Minibinder variants against spectrin beta, taken one at a time

The target was spectrin beta from Plagiorchiida, or possibly one domain of it. Spectrins are proteins of the cytoskeleton that lies beneath the cell membrane. The binder was a minibinder of 66 residues.

Target sequence: MQGLVATTDQPRTLTEAKNLLDEHAKWKTELESKREEFAQLIEYGRCITAGETDTHYAELDQRLDRLESGWTELVQIWLHCQRMLEENVVEQEVEQLEKILENQASQLVDCELLVSVGGFPCATV

Starting design: MKKSKGGKESKRARKFRELKKMIKRFQKIQIIFMIRLFAKLPVIDEEAVEALMRFLKEDIEEARKQ

Computed backbone of the complex, before any changes:
């Protein structure tokens, strides 16, 4: 059971939010599976360009810089998205709790109405 | 035909060509992961969009210089 079971009837939004978080974690696992190969590429490329001042070597170094910077940026954006998804799950949980409290308050009002009109007895005390 | 002396430069040129291919492959991998990150988001955050656009703009400008 992926979502809250005993709460409100808005499980679709909370369920979708949690599913996105699970998919996001799967993407990180796939990214991390490429980390070793990426690190070896950078090391190999730096070894080839080390100590060289030729224009072609300098251009290759800049490509390696950009590639390494891109990996760092990808990780940072992934972390930002993780935080957004976690916040969305919290927002959905709070919204469900608010609906539960509203429903309980409405039920208490309904019980007081029935007692006043002479309906069903209500043990609210 | 340059066989003996060209062998050293041919090996160096081959290493450069292979390294360029590897770099391009990983650049494509990074772009694919970035696109995947945003394809499933329920709400697009301005900060996340700016990061994506910055990443893609740099790749596009690099491709134009080629």
């Amino acid at each position: 059971m992926q979502g809250l079971v005993a709460t409100t009837d808005q499980p679709r939004t909370l369920t979708e939010a949690k599913n996105l978080l699970d998919e996001h974690a799967k993407w990180k696992t796939e990214l991390e599976s490429k980390r070793e190969e990426f690190a070896q590429l950078i090391e190999y490329g730096r070894c080839i360009t080390a100590g060289e001042t030729d224009t072609h070597y300098a251009e290759l170094d800049q490509r390696l810089d950009r590639l390494e910077s891109g990996w760092t940026e990808l990780v940072q954006i992934w972390l930002h998205c993780q935080r957004m998804l976690e916040e969305n799950v919290v927002e959905q949980e709070v919204e469900q709790l608010e609906k539960i409290l509203e429903n309980q308050a409405s039920q208490l009002v309904d019980c007081e109405l029935l007692v006043s009109v002479g309906g069903f007895p209500c043990a609210t005390v | 035909m340059k066989k003996s002396k060209g062998g050293k430069e041919s090996k160096r040129a081959r290493k450069f060509r292979e390294l360029k291919k590897m770099i391009k492959r990983f650049q494509k991998i990074q772009i694919i992961f970035m696109i995947r990150l945003f394809a499933k988001l329920p709400v697009i955050d301005e900060e996340a969009v700016e990061a994506l656009m910055r990443f893609l703009k740099e790749d596009i400008e690099e491709a134009r210089k080629q």

Every structure and every effect described here was computed, by modelling each complex and comparing the predicted interfaces, and nothing was measured. Whether any of these designs really binds is unknown.

The starting design was two helices joined by a short loop, and its first helix made most of the contacts. Along that helix, the binder's F16, L19, I23, F26, F33 and L37 lay against a largely greasy face of the target's helices, which included L41, I48, L60, L64, L67 and L74. Charged and polar side chains worked around this strip: binder R12 hydrogen-bonded to target Y57, and binder R36 formed a salt bridge with target E30. In the loop, binder L41 and P42 met target C81, L85 and L20, while D45 hydrogen-bonded to target H80. The second helix added F55 against target G70 and E73, and D59 and E62 in salt bridges with target R66. Each variant was built on the current lead and compared with it, and its swaps were kept only if it was predicted to bind better.

The first variant carried I29A and F33M, both in the first helix. It was predicted to bind worse, so the starting design remained the current lead. I29 had only grazed target K34, whereas F33 had rested on target E30, L31 and L74. The model gave no trustworthy pose for the variant, so its new contacts can't be read. Methionine is greasy but has no aromatic ring, and losing that ring may have hurt, though the two swaps were not separated.

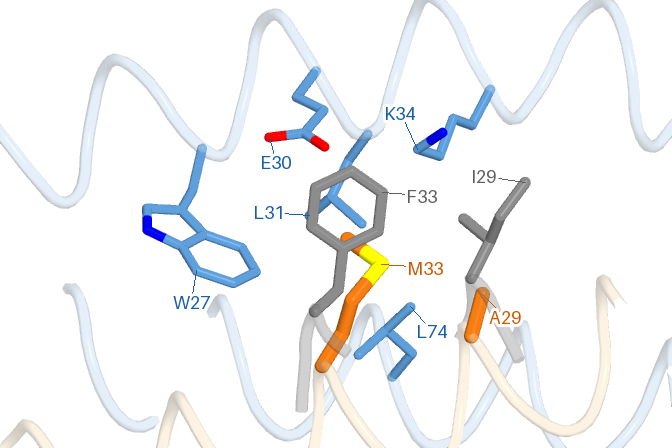
Close-up of I29A and F33M near target residues W27, E30, L31, K34 and L74, with the old side chains in gray, the new ones in orange and the target in blue. Only one of the repeated predictions is pictured each time, with dashes for its possible hydrogen bonds; some don't hold up in repeat predictions, and the text doesn't count them.

Next came D45E, a single swap in the loop that kept the negative charge and made the side chain longer. The predicted effect was neutral, and the swap was not carried forward. D45 had hydrogen-bonded to target H80 and touched M84; E45 held no lasting contact with the target. Nearby, binder L41 lost target L85 and P42 lost L20. The contacts don't explain why losing all this cost so little.

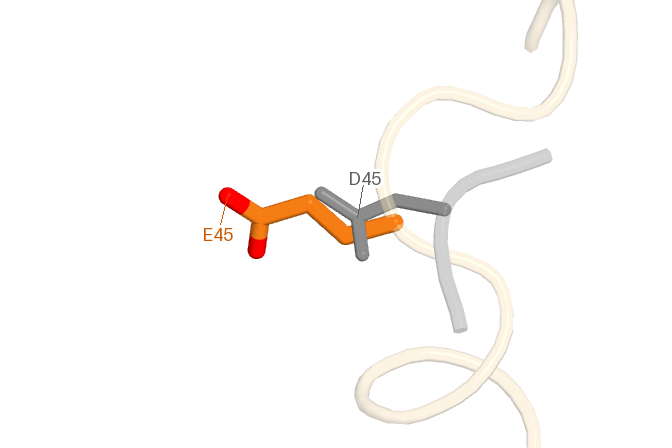
Close-up of D45E, with the old binder laid onto the new pose and no target residue near enough to be drawn.

The following variant paired R12S with F26V, both in the first helix. A predicted loss followed, and both swaps were dropped. R12 had hydrogen-bonded to target Y57 and lain against it, and F26 had covered target E37, F38 and L41. The variant's pose was too uncertain to show what replaced those contacts. Both new side chains are smaller than the old ones, so lost contact area is a reasonable guess, but the pair can't say which swap mattered more.

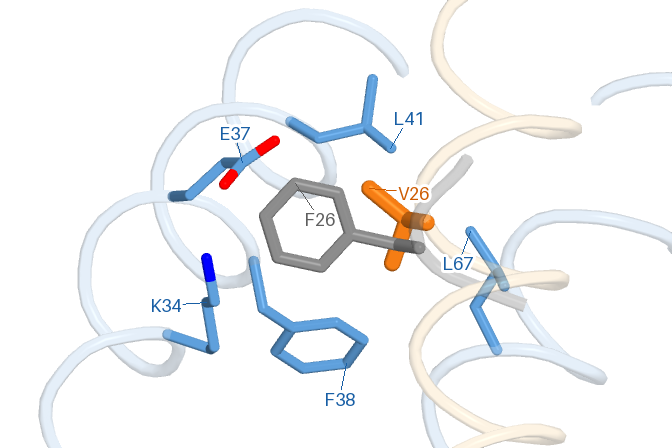
Close-up of F26V near target residues K34, E37, F38, L41 and L67.

D45 came up again, now as D45P together with Q66D at the binder's far end. There was no clear predicted change, and the current lead stayed as it was. The old D45 had its hydrogen bond to target H80, and Q66 had one to target R63. Proline's side chain can't make such a bond, while aspartate could in principle attract the positively charged R63. With no dependable pose, the contacts don't show whether one swap offset the other.

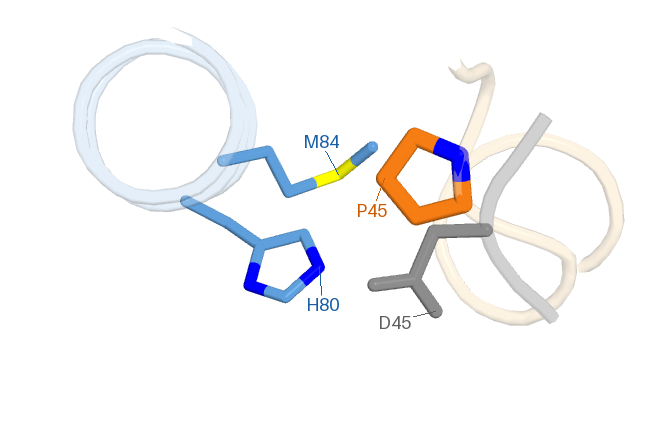
Close-up of D45P near target residues H80 and M84, with the variant laid onto the earlier design's pose.

The next variant combined V43F in the loop with F55L in the second helix. It was predicted to bind better, and it became the current lead with both swaps carried forward. V43 had hardly reached target M84, while F43 lay firmly against it. In the other direction, L55 kept only a light touch on target G70 and lost E73, and P42 let go of target L20. The larger greasy surface of phenylalanine beside M84 probably helped, but the two swaps were only tried together.

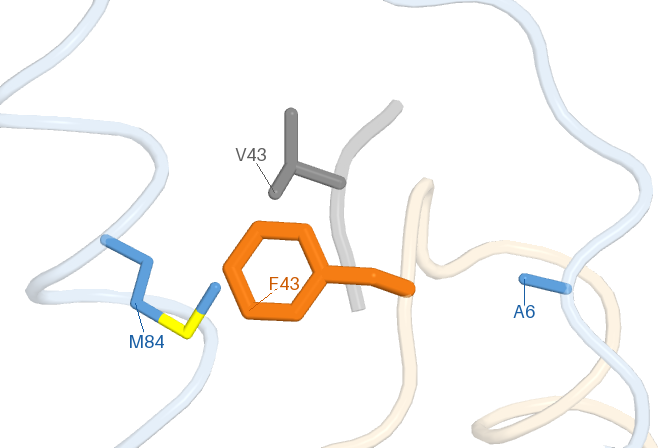
Close-up of V43F near target residues A6 and M84.

Two neighbors in the first helix changed next, as I29D and Q30M. Again there was a predicted gain, and both swaps joined the current lead. I29 had held no lasting contact with the target; D29 formed a salt bridge with target K34, although it also sat near the like-charged E37. Q30 had hydrogen-bonded to the backbone of target L67. M30 gave up that bond, stayed against target G70 and L74, and added W71. The new salt bridge is one likely source of the gain, but the separate shares of the two swaps are unknown.

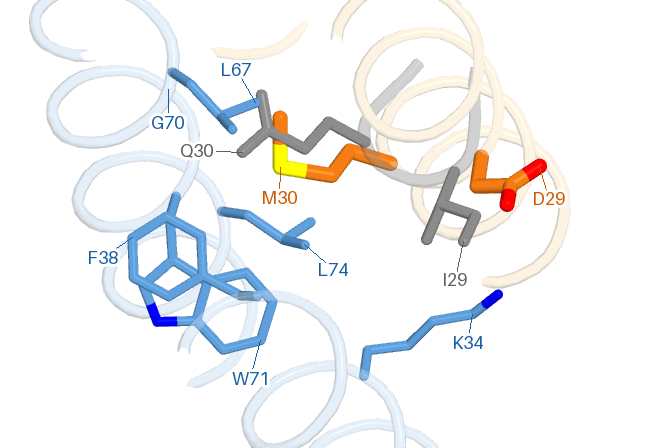
Close-up of I29D and Q30M near target residues K34, F38, L67, G70, W71 and L74.

Then L19R and F33V were made together in the first helix. The predicted effect was strongly negative, and neither swap was kept. L19 had sat among target Y44, G45, I48 and L60, and F33 had covered W27, E30, L31 and L74. No reliable pose emerged for the variant. Arginine would bring a positive charge into a mostly greasy spot, and valine is much smaller than phenylalanine, so either swap could plausibly do harm.

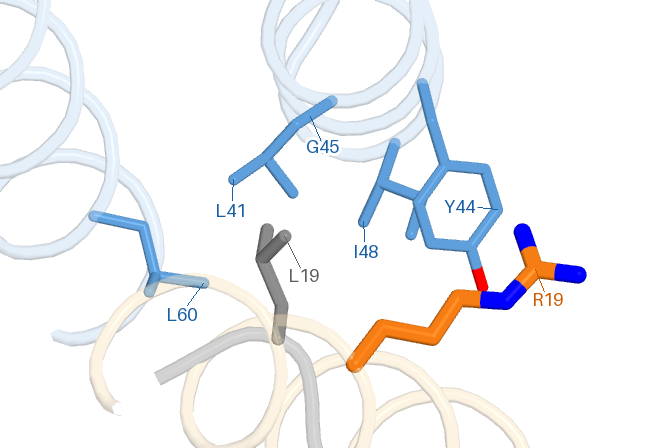
Close-up of L19R near target residues L41, Y44, G45, I48 and L60, with the variant laid onto the earlier design's pose.

A48Q was a lone swap at the start of the second helix. This variant was predicted to bind worse, and the current lead stood. The outcome is instructive because the contacts seem to point the other way. A48 had held no lasting contact, while Q48 hydrogen-bonded to target E73 and lay against E73 and I77. Binder L52 also gained target G70, E73 and L74. Against that, D45 lost its hydrogen bond to target H80. The contacts don't account for the overall loss, and they show that a longer contact list need not mean a better prediction.

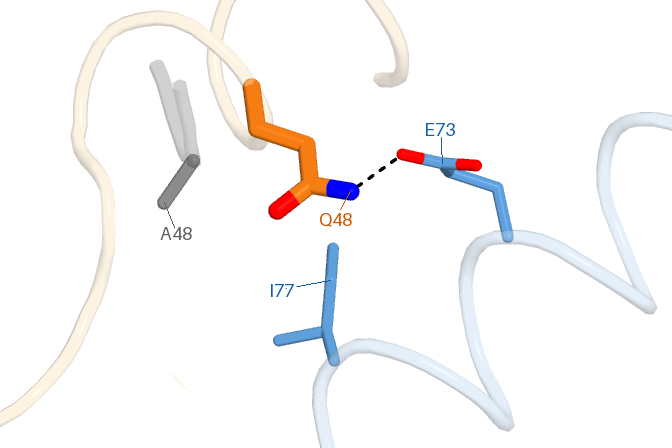
Close-up of A48Q near target residues E73 and I77, with the old binder laid onto the new pose.

F33 was changed once more, this time as F33N alongside D45S in the loop. A large predicted loss followed, and both swaps were discarded. F33 had rested on target W27, E30, L31 and L74, and D45 had hydrogen-bonded to target H80 and also touched M84. The new pose could not be trusted. Asparagine is small and polar, a poor replacement for an aromatic ring beside W27, L31 and L74, and this may be much of the problem, though D45S was never tested alone.

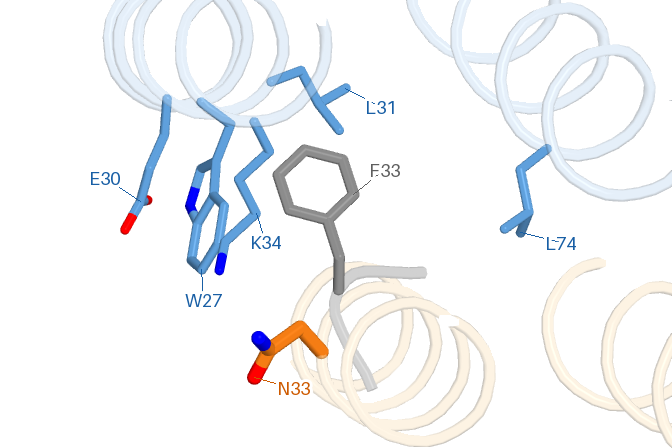
Close-up of F33N near target residues W27, E30, L31, K34 and L74.

D45E then returned, on the newer lead and joined by L52M in the second helix. The predicted effect was negative, so the current lead did not change. E45 only brushed target H80, losing the hydrogen bond and the contact with M84. M52 reached target I77, where L52 had held nothing lasting, but binder A51 lost that same residue. Binder R12 also picked up target E52. D45E alone had been neutral on an earlier lead, which casts some suspicion on L52M, but the different background leaves that open.

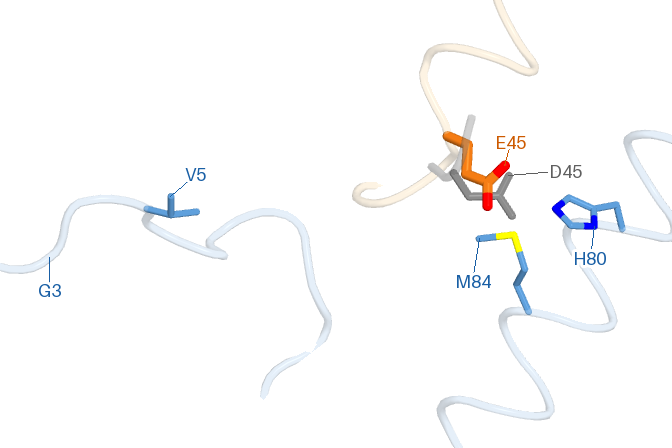
Close-up of D45E near target residues G3, V5, H80 and M84.

M22F was a single swap in the middle of the first helix, one greasy side chain for another. It came out far worse in the prediction, and M22 stayed. M22 had lain against target L41 and Y44, and the variant's pose was too uncertain to show where F22 went. Phenylalanine is bulkier and stiffer than methionine, so it may simply have fitted poorly here.

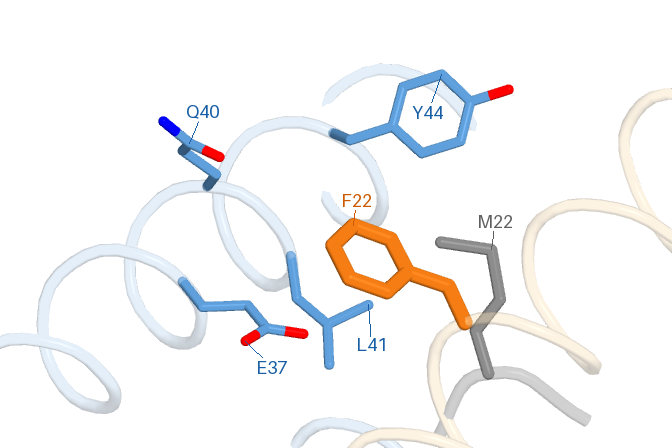
Close-up of M22F near target residues E37, Q40, L41 and Y44.

The next variant joined I23V in the first helix with D45S in the loop. It was predicted to bind worse and was set aside. I23 had touched target R63, L64 and L67; the shorter V23 touched only L41. S45 held nothing lasting, so the hydrogen bond to target H80 went too. M30 gained target L67, while M22 lost Y44 and L37 lost W78. Valine's smaller greasy surface may have contributed, but the loop swap is mixed into the same result.

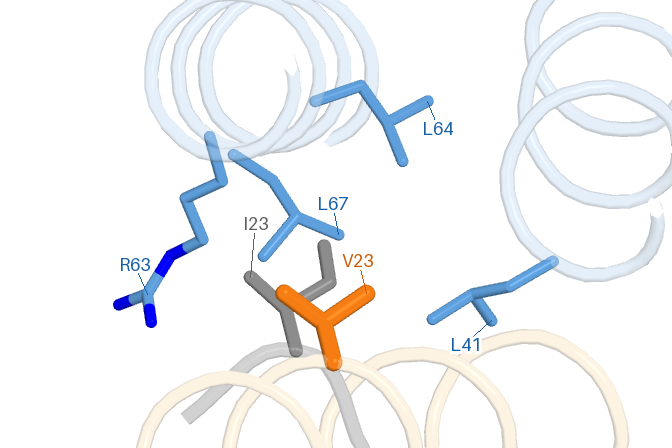
Close-up of I23V near target residues L41, R63, L64 and L67.

I23 was tested again as I23A, this time with R25E. The predicted loss was large, and both swaps were dropped. I23 had the same three target partners as before, while R25 had no lasting contact in the current lead. No confident arrangement came back for the variant. Alanine removes most of the greasy side chain that had faced target L64 and L67, a likely cost, but R25E also reversed a charge, and the two effects can't be separated.

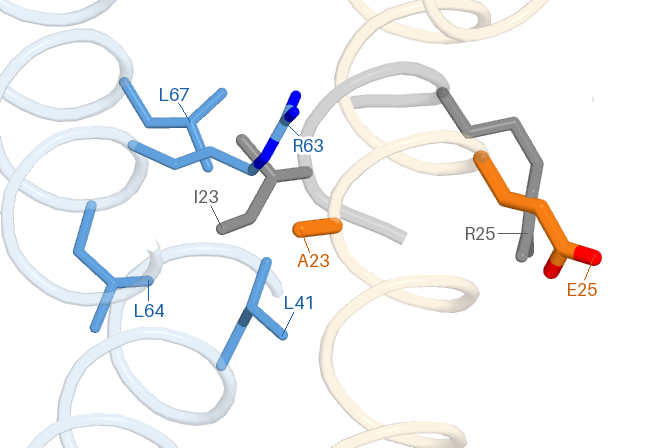
Close-up of I23A and R25E near target residues L41, R63, L64 and L67.

F26E was made alone in the first helix. The variant was predicted to bind worse, and F26 was retained. F26 had touched six target residues: K34, E37, F38, L41, L67 and W71. E26 kept only L41 and came close to target E37, which carries the same negative charge. Some contacts appeared elsewhere, including a hydrogen bond from binder Q27 to target R63, but they did not rescue the prediction. Replacing a broad greasy ring with a charge that E37 would repel is a likely reason.

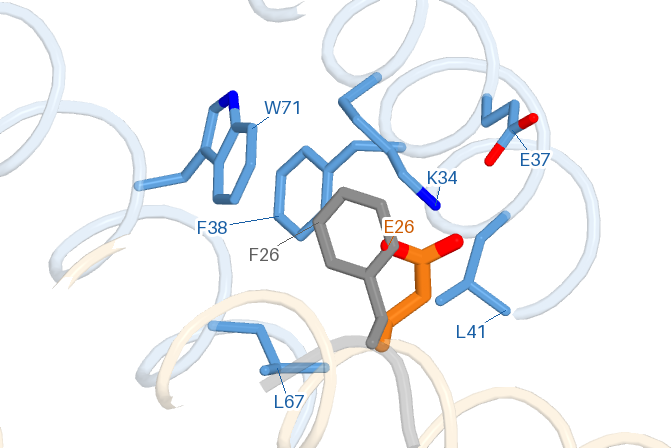
Close-up of F26E near target residues K34, E37, F38, L41, L67 and W71.

Two adjacent loop positions followed, P42L and F43T. The result was a predicted loss, and the current lead kept its loop. P42 had touched target P11 and L20, and L42 held nothing lasting. F43 had covered target Q10, P11, M84 and L85, while T43 merely grazed L20. Binder L41 also lost L85, although F33, M34 and L37 each found a new neighbor. Threonine is smaller and more polar than phenylalanine, which fits the loss of greasy contact, but P42L may share the blame.

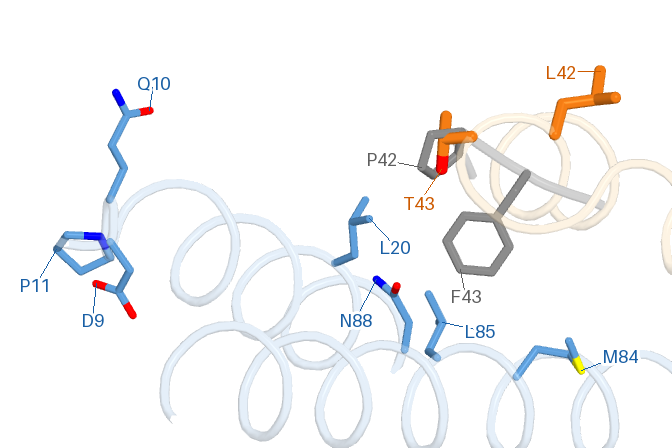
Close-up of P42L and F43T near target residues D9, Q10, P11, L20, M84, L85 and N88.

I35R replaced a greasy side chain in the first helix with a positively charged one. The predicted gain was large, and the variant became the current lead. Neither I35 nor R35 held any lasting contact with the target, so the swap did not work through a visible contact of its own. Elsewhere, binder Q27 gained a hydrogen bond to target R63, and L41 reached target E23 and H24, while L37 lost H24 and F38 lost I77. The contacts don't explain a gain of this size.

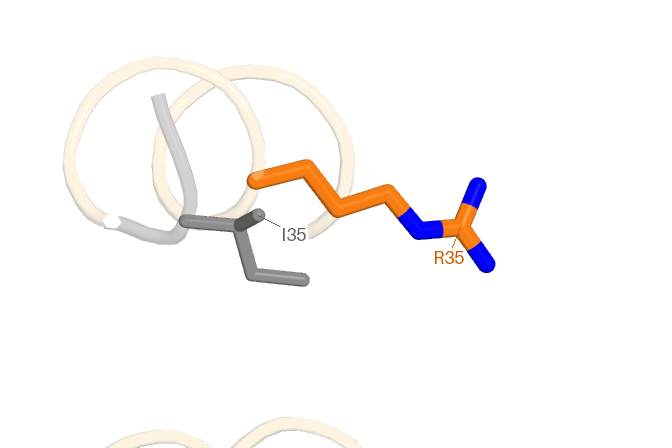
Close-up of I35R, with no target residue near enough to be drawn.

That variant was the overall best, and its predicted interface was confident. It differed from the starting design by I29D, Q30M, I35R, V43F and F55L, and was predicted to bind far better.

Final design: MKKSKGGKESKRARKFRELKKMIKRFQKDMIIFMRRLFAKLPFIDEEAVEALMRLLKEDIEEARKQ

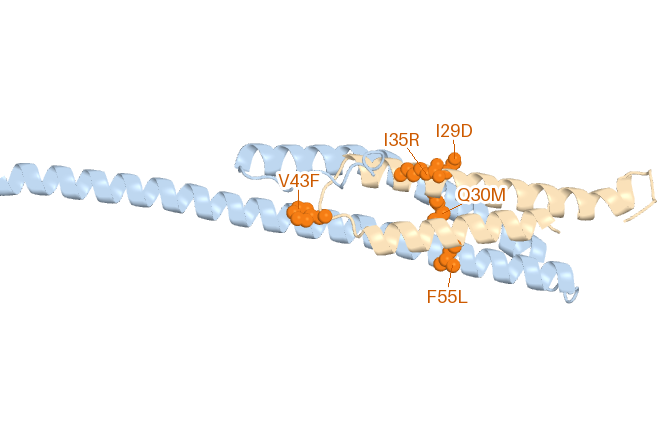
The whole final complex, with the target in pale blue, the binder in pale orange and the side chains that differ from the start shown as orange spheres.

So what does this target want from a binder? The predictions favor a first helix with a continuous greasy face. F26 and F33 are the broad aromatic anchors, F26 over target K34, E37, F38, L41, L67 and W71, and F33 over W27, E30, L31 and L74. Every replacement tried at either position came with a predicted loss, although only F26E was tested alone. L19, M22 and I23 look best left greasy and close to their present size. The evidence is clearest for M22, where even phenylalanine did badly by itself; at L19 and I23 other swaps were always present.

In the loop, the predictions favor a large aromatic side chain at 43, beside target M84 and L85. Gaining F43 went with a better prediction and losing it with a worse one, each time with a partner swap. Proline at 42 is the safer choice on similar, shared evidence. D45 looks less critical: two variants that changed it were neutral, and those that did worse all carried a second swap.

Charge seems to belong where it can find an opposite partner, as D29 does with target K34, or away from the contact surface, as with R35. What to avoid is a charge pushed into the greasy strip, a small or polar side chain in place of an aromatic anchor, and the assumption that more contacts are always better. A48Q added contacts and was still predicted to bind worse, while I35R made none of its own and came with a large predicted gain.